Mutating a nanobody against an archaeal PIN domain

The target is a PIN domain-containing protein from Archaea, a member of a family best known for cutting RNA. The patch addressed here poses a mixed chemical problem. Helices present a greasy surface of leucine, methionine and aromatic side chains, but acidic residues are scattered among them. A binder has to bury oily side chains in the right places while offering the acids something better than another negative charge.

The binder is a nanobody, a single antibody domain that reaches its target mainly through three loops, CDR1, CDR2 and CDR3. Structures and binding changes alike come from a structure prediction model, and nothing here was measured in the lab.

Target: MIEFVLDSYAIIEFLKGNKKFEKYFDEGKSVTTKLQMAEVYFNVLRDFGELMAEYDYDSLIGFEHPLSDETIKGAMRKRLELKQKGKDISYADAIGYQLSLDLKAKFITGDNEFRDLENVIFIK

Starting nanobody: EVQLVESGGGLVQPGGSLRLSCAASGYTFKHYSYGWYRQAPGKGREFVAAISRRGITLYADSVKGRFTISRDNSKNTVYLQMNSLRAEDTAVYYCAANLFLLGGPLYWGQGTQVTVSS

A model of the two together, with the target as the first chain:
Amino acid sequence: MIEFVLDSYAIIEFLKGNKKFEKYFDEGKSVTTKLQMAEVYFNVLRDFGELMAEYDYDSLIGFEHPLSDETIKGAMRKRLELKQKGKDISYADAIGYQLSLDLKAKFITGDNEFRDLENVIFIK
Amino acid sequence: EVQLVESGGGLVQPGGSLRLSCAASGYTFKHYSYGWYRQAPGKGREFVAAISRRGITLYADSVKGRFTISRDNSKNTVYLQMNSLRAEDTAVYYCAANLFLLGGPLYWGQGTQVTVSS
Repeated sequence: MIEFVLDSYAIIEFLKGNKKFEKYFDEGKSVTTKLQMAEVYFNVLRDFGELMAEYDYDSLIGFEHPLSDETIKGAMRKRLELKQKGKDISYADAIGYQLSLDLKAKFITGDNEFRDLENVIFIK
Repeated sequence: EVQLVESGGGLVQPGGSLRLSCAASGYTFKHYSYGWYRQAPGKGREFVAAISRRGITLYADSVKGRFTISRDNSKNTVYLQMNSLRAEDTAVYYCAANLFLLGGPLYWGQGTQVTVSS
């Protein structure tokens, strides 16, 4: 049963040693998307080099959930809706959030833009 | 929860070889990456080698070419083959499990002593 969808912030914080996020890193319960994985890979590549980025990306593969066309389109509609309400969220966060809604799982995020939205566990 | 038990340490002459083993239990072995760390007397614990869940390996410069890390998922065991041992390799060697190398180990073994001396 998938319980959590992880945003890039949650992954990066845990990857850098923030134990607050440890309970959300269970392959049986938690997923992320290729978009979050891309952001994490870039962050590690930039700050720690290619070998470390490859090594820790290898661990992320176990958390990947595939993206359907329907999730992507729904995410973009949700992003537009939120933008009309004054919230400015990234494409990757919109897709992660929409995936959480589609799976009936909680979106784990440190972004204040999501703090008052349904289906969110905010952790900073 | 993962329990890690090291074995294979001992006394060896310079130039000799040892093979350390780390048996993992209490959790799914294949979901973690593993590493070896060592601590010499009066020094901090230092990284030696790591192996990712899919087999990517990393080594400290001081052991590159002499040490080889490997894993056997069927036996839930991680190995460290140590060749061409030197006096400076004398330390307690610890097995560790982590999900991400950058975040550091989540679980540690109790350690096994390696002594390289004439």

Numbers simply count along each chain. In the starting model, CDR3 residues F100, L101 and L102 cover much of the greasy surface, including the target's F14, L15 and M52. CDR2 lies along the target's Y55 and D58, and CDR1 sits near its E27. Each mutant below is compared with the parent sequence, meaning the best design so far.

Is the L58V mutant a stronger binder than the parent sequence?

Prediction: yes, stronger. Position 58, at the end of CDR2, rests against the target's L51 and Y55. Valine is smaller than leucine but stays greasy and keeps both neighbors, so the contacts don't explain the gain. V58 joins the parent.

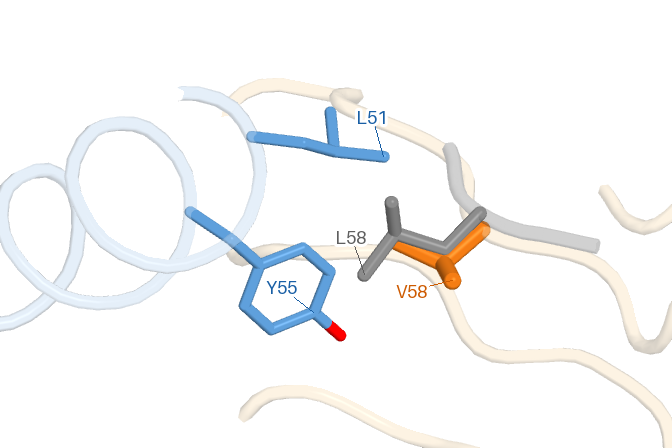
Close-up of L58V, with the old side chain gray, the new one orange, and the target's L51 and Y55 blue. In every panel, a dashed line is a polar contact in that particular model; the discussion ignores those that don't recur across predictions.

Would R54E + L102V be expected to keep, gain or lose binding to the target?

Prediction: likely to lose binding. In CDR2, R54 lies against the target's D58 and I61; E54 stays beside D58, now with the same negative charge. In CDR3, V102 keeps leucine's contacts with L15, F48 and M52. Charge repulsion at D58 is a plausible reason, though the two substitutions were not separated. The parent stands.

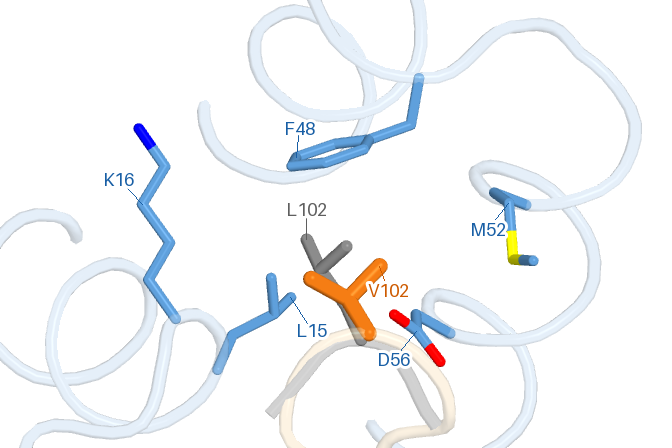
Close-up of L102V, near the target's L15, F48, M52 and D56.

What's the binding verdict on H31R?

Prediction: indifferent, no real change. H31 in CDR1 touches the target's E27. Arginine keeps that contact and adds a salt bridge with D26. Perhaps the new attraction is offset by the cost of pulling charges away from water. The parent keeps H31.

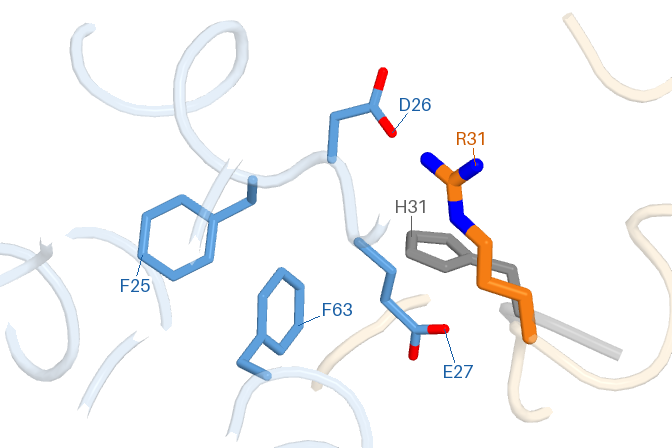
Close-up of H31R, near the target's D26 and E27.

Does Y34W + Y107G improve, impair or maintain binding?

Prediction: likely impairs. Y34 in CDR1 only grazes the target's Y55, and so does W34. Y107 in CDR3 has no steady target contact, and neither does G107. The contacts don't explain the loss, and the parent is unchanged.

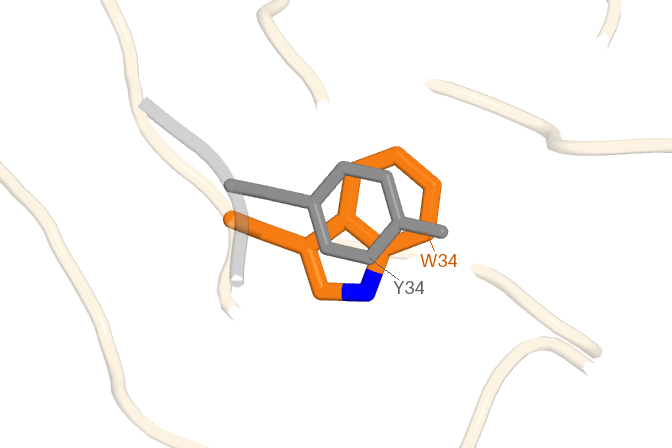
Close-up of Y34W, where no target residue is close enough to be drawn.

What is the net effect on binding when the parent is altered to H31R + G103A?

Prediction: a net gain in binding. R31 now forms salt bridges with both D26 and E27 of the target. In CDR3, A103 keeps the backbone hydrogen bond to L15 that glycine made and also touches F14 and L15. H31R alone was neutral, so the gain points to alanine's small greasy methyl group, or to the pair acting together. Both substitutions enter the parent.

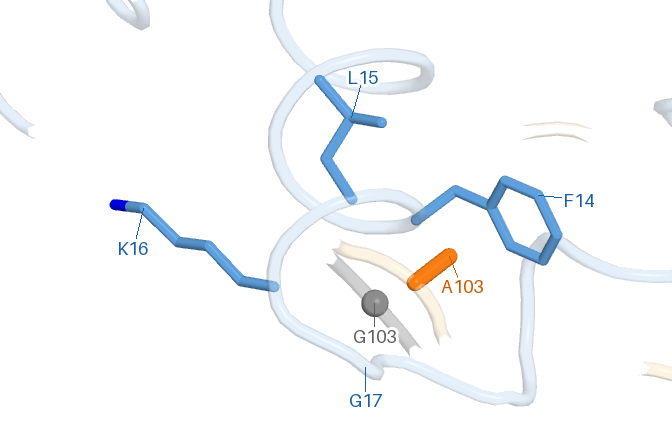
Close-up of G103A, near the target's F14 and L15.

Does A50G + L101V do anything to binding at all?

Prediction: yes, it weakens it. A50 in CDR2 rests against the target's Y55, while G50 hardly reaches it. V101 in CDR3 keeps leucine's contacts with M52 and Y55 and its backbone hydrogen bond to D56. S33 also loses a hydrogen bond to Y55. Both substitutions trim greasy bulk, which may be the problem, but their shares can't be told apart. The parent stays put.

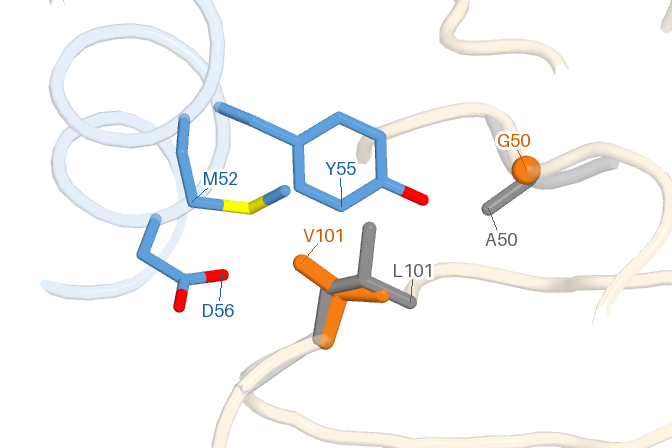
Close-up of A50G and L101V, near the target's M52, Y55 and D56.

Is the R54S + L101F mutant a stronger binder than the parent sequence?

Prediction: yes, stronger. S54 gives up arginine's contact with the target's I61 but hydrogen-bonds to D58 through both side chain and backbone. F101 touches the same M52 and Y55 as leucine did and keeps the backbone hydrogen bond to D56. Phenylalanine's larger greasy surface may help there, though either substitution could be responsible. S54 and F101 are carried forward.

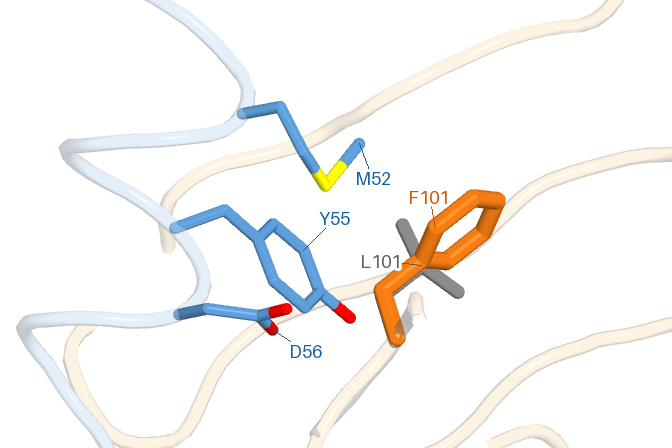
Close-up of L101F, near the target's M52, Y55 and D56.

Is S33N + F101L likely to keep, gain or lose binding?

Prediction: likely to lose binding. N33 in CDR1 keeps serine's contact with the target's Y55 and adds a hydrogen bond to S59. L101, the earlier residue, still meets M52 and Y55. The extra hydrogen bond evidently doesn't rescue the mutant, and the loss of phenylalanine's bulk is a reasonable suspect. The parent keeps S33 and F101.

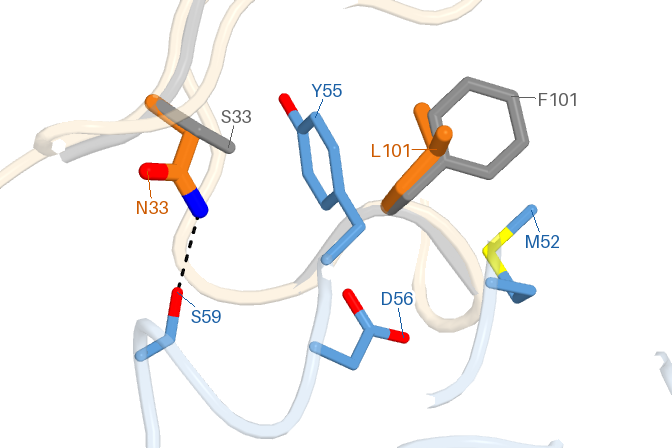
Close-up of S33N and F101L, near the target's M52, Y55, D56 and S59.

What's the binding verdict on S54G + L106F?

Prediction: unfavorable, weaker binding. G54 retains the backbone hydrogen bond to the target's D58 but has no side chain to make the second one. F106 in CDR3 still touches E22 and gains F14. The missing side-chain hydrogen bond may outweigh that new contact, though the pair was tested only together. Neither substitution is kept.

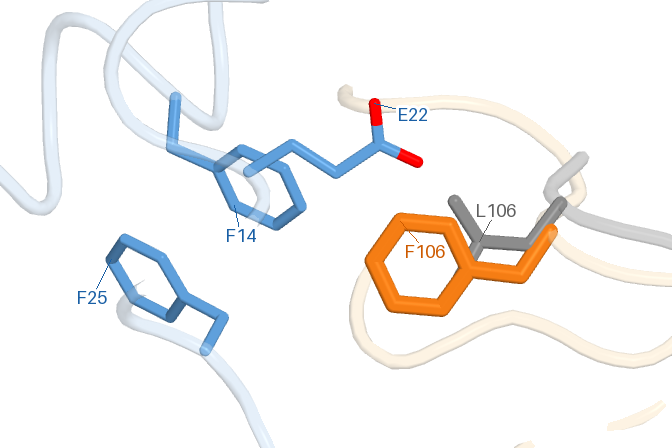
Close-up of L106F, near the target's F14, E22 and F25.

Does I56Y + F100H improve, impair or maintain binding?

Prediction: likely impairs, and by a large margin. In the parent, I56 in CDR2 touches the target's E54 and Y55, while F100 in CDR3 meets F14, L15, F25, D56, S59, L60 and F63. The model can't place either new side chain with confidence, so their contacts can't be read. Histidine is more polar than phenylalanine, a likely handicap among so many greasy neighbors. The parent is retained.

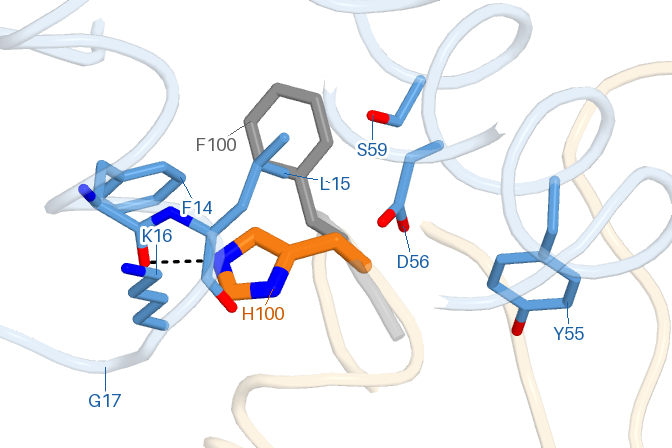
Close-up of F100H, near the target's F14, L15, D56 and S59.

What is the net effect on binding when the parent is altered to K30R + S52N + V58L?

Prediction: a net gain in binding. Residue 30 in CDR1 has no steady target contact before or after. In CDR2, N52 keeps the hydrogen bonds to the target's Y55 and D58, and its side chain adds one to the backbone of Y55. L58 touches L51 and Y55 as valine did, plus M52. The added hydrogen bond may help, but nothing here isolates it. Leucine's return at 58, after valine was favored earlier, suggests that the better choice depends on the surrounding sequence. All three substitutions join the parent.

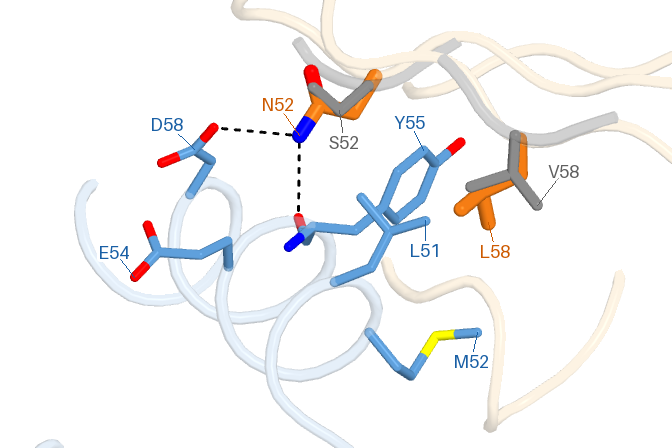
Close-up of S52N and V58L, near the target's L51, M52, Y55 and D58.

Does Y32E + F100W do anything to binding at all?

Prediction: yes, it weakens it greatly. Y32 in CDR1 has no steady target contact, whereas F100 sits among F14, L15, F25, D56, S59 and L60. Neither E32 nor W100 is confidently placed. Tryptophan is aromatic but bulkier than phenylalanine, so it may not fit. The parent keeps Y32 and F100.

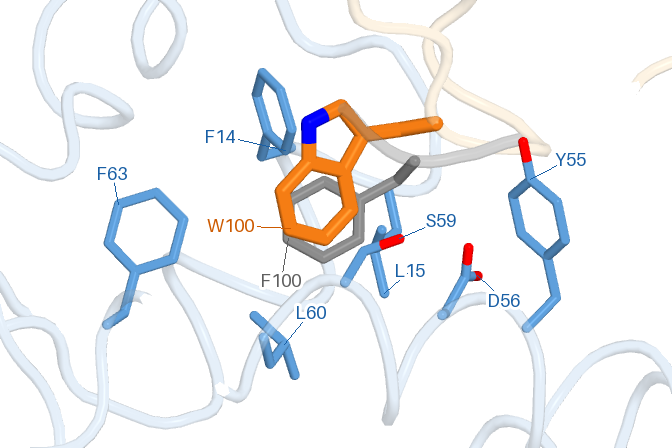
Close-up of F100W, near the target's F14, L15, D56, S59 and L60.

Is the Y32I + T57S + L58G mutant a stronger binder than the parent sequence?

Prediction: no, much weaker. I32, like tyrosine, makes no steady target contact. In CDR2, S57 loses a faint brush with the target's L51, and G58 loses leucine's contacts with L51, M52 and Y55. Glycine has no greasy side chain to bury, which probably matters, though three substitutions share the result. The parent remains.

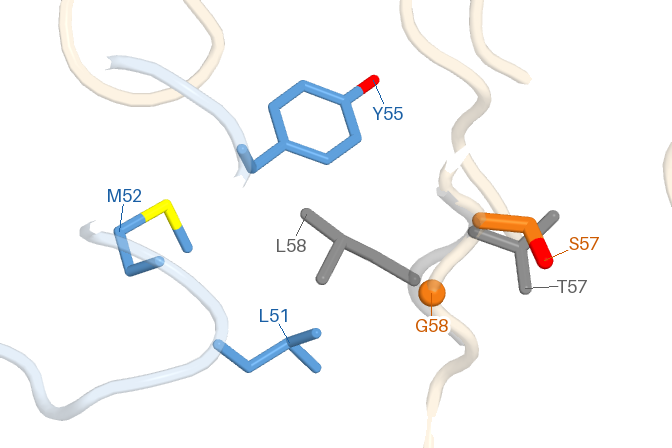
Close-up of T57S and L58G, near the target's L51, M52 and Y55.

Would R31T + I56L + F100I be expected to keep, gain or lose binding?

Prediction: likely to lose binding, by a wide margin. T31 still touches the target's E27 but loses arginine's salt bridge. L56 keeps isoleucine's contacts with E54 and Y55. I100 holds on to F14, L15, D56 and L60 but no longer meets F25 or S59. Isoleucine is greasy but lacks an aromatic ring, which may be why it falls short; the mix leaves that unproven. The parent is kept.

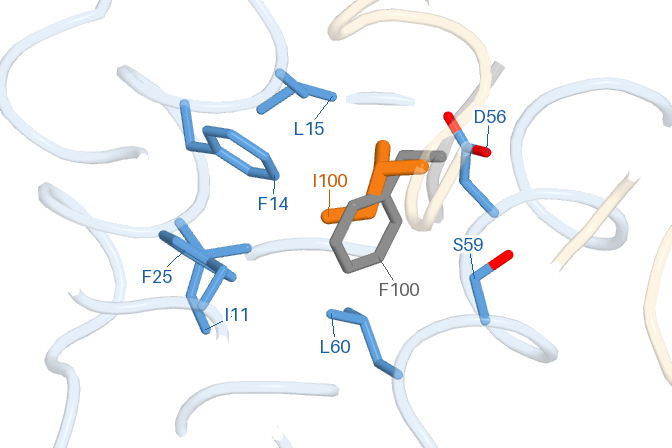
Close-up of F100I, near the target's F14, L15, F25, S59 and L60.

What's the binding verdict on S54W + F100T?

Prediction: unfavorable, far weaker binding. W54 trades serine's hydrogen bond to the target's D58 for contacts with F14, S59 and F63. T100 keeps only F14 and L15, with a side-chain hydrogen bond to the backbone of L15. The whole binding pose shifts too, so the changes are hard to untangle. Threonine's small, partly polar side chain is a poor stand-in for phenylalanine's greasy ring. The parent stands.

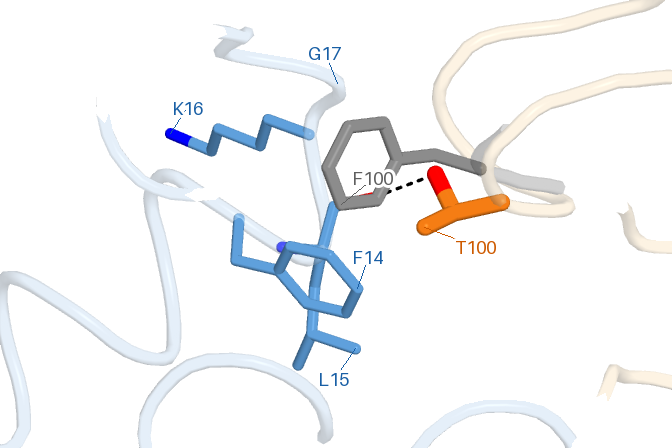
Close-up of F100T, with the old binder laid onto the new pose, near the target's F14 and L15.

Does I56V + L58R improve, impair or maintain binding?

Prediction: likely impairs, and severely. V56 keeps the contact with the target's Y55 but loses E54. R58 also reaches Y55 but loses L51 and M52. A charged side chain suits that greasy spot poorly, a likely contributor, although I56V came with it. The parent is unchanged.

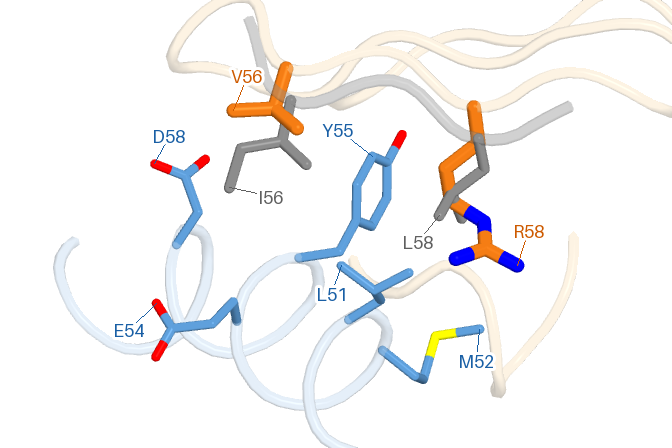
Close-up of I56V and L58R, near the target's L51, M52, E54, Y55 and D58.

The overall best is therefore the K30R + S52N + V58L mutant, predicted to bind far more strongly than the starting nanobody. Compared with that start, it carries K30R, H31R, S52N, R54S, L101F and G103A, with leucine back at 58.

Final nanobody: EVQLVESGGGLVQPGGSLRLSCAASGYTFRRYSYGWYRQAPGKGREFVAAINRSGITLYADSVKGRFTISRDNSKNTVYLQMNSLRAEDTAVYYCAANLFFLAGPLYWGQGTQVTVSS

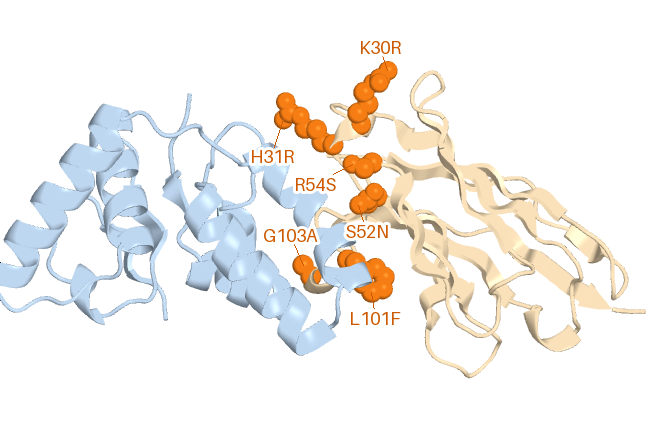
The whole final complex, with the target pale blue, the binder pale orange, and the side chains that differ from the start shown as orange spheres.

What does this target want from a binder? The predictions favor a greasy CDR3 core above all. At 100 they favor phenylalanine: histidine, tryptophan, isoleucine and threonine all appear in much weaker mutants, though always alongside other substitutions. At 101, phenylalanine looks better than leucine or valine, with the same caveat. L102 fills a greasy pocket formed by L15, V44, F48 and M52, and alanine at 103 seems to suit the edge by F14.

In CDR2, position 58 wants a greasy side chain. Leucine and valine each had their turn, while glycine and arginine appear only in heavy losses. I56 is best left alone for now, since tyrosine, leucine and valine were tried only in losing combinations. Near D58, a small polar residue such as S54 is favored and an acid looks unwise. N52 offers hydrogen bonds to Y55 and D58. In CDR1, R31 pairs with the acidic E27, but arginine there was neutral by itself, so charge pairing looks like a supplement to the greasy core rather than a substitute for it.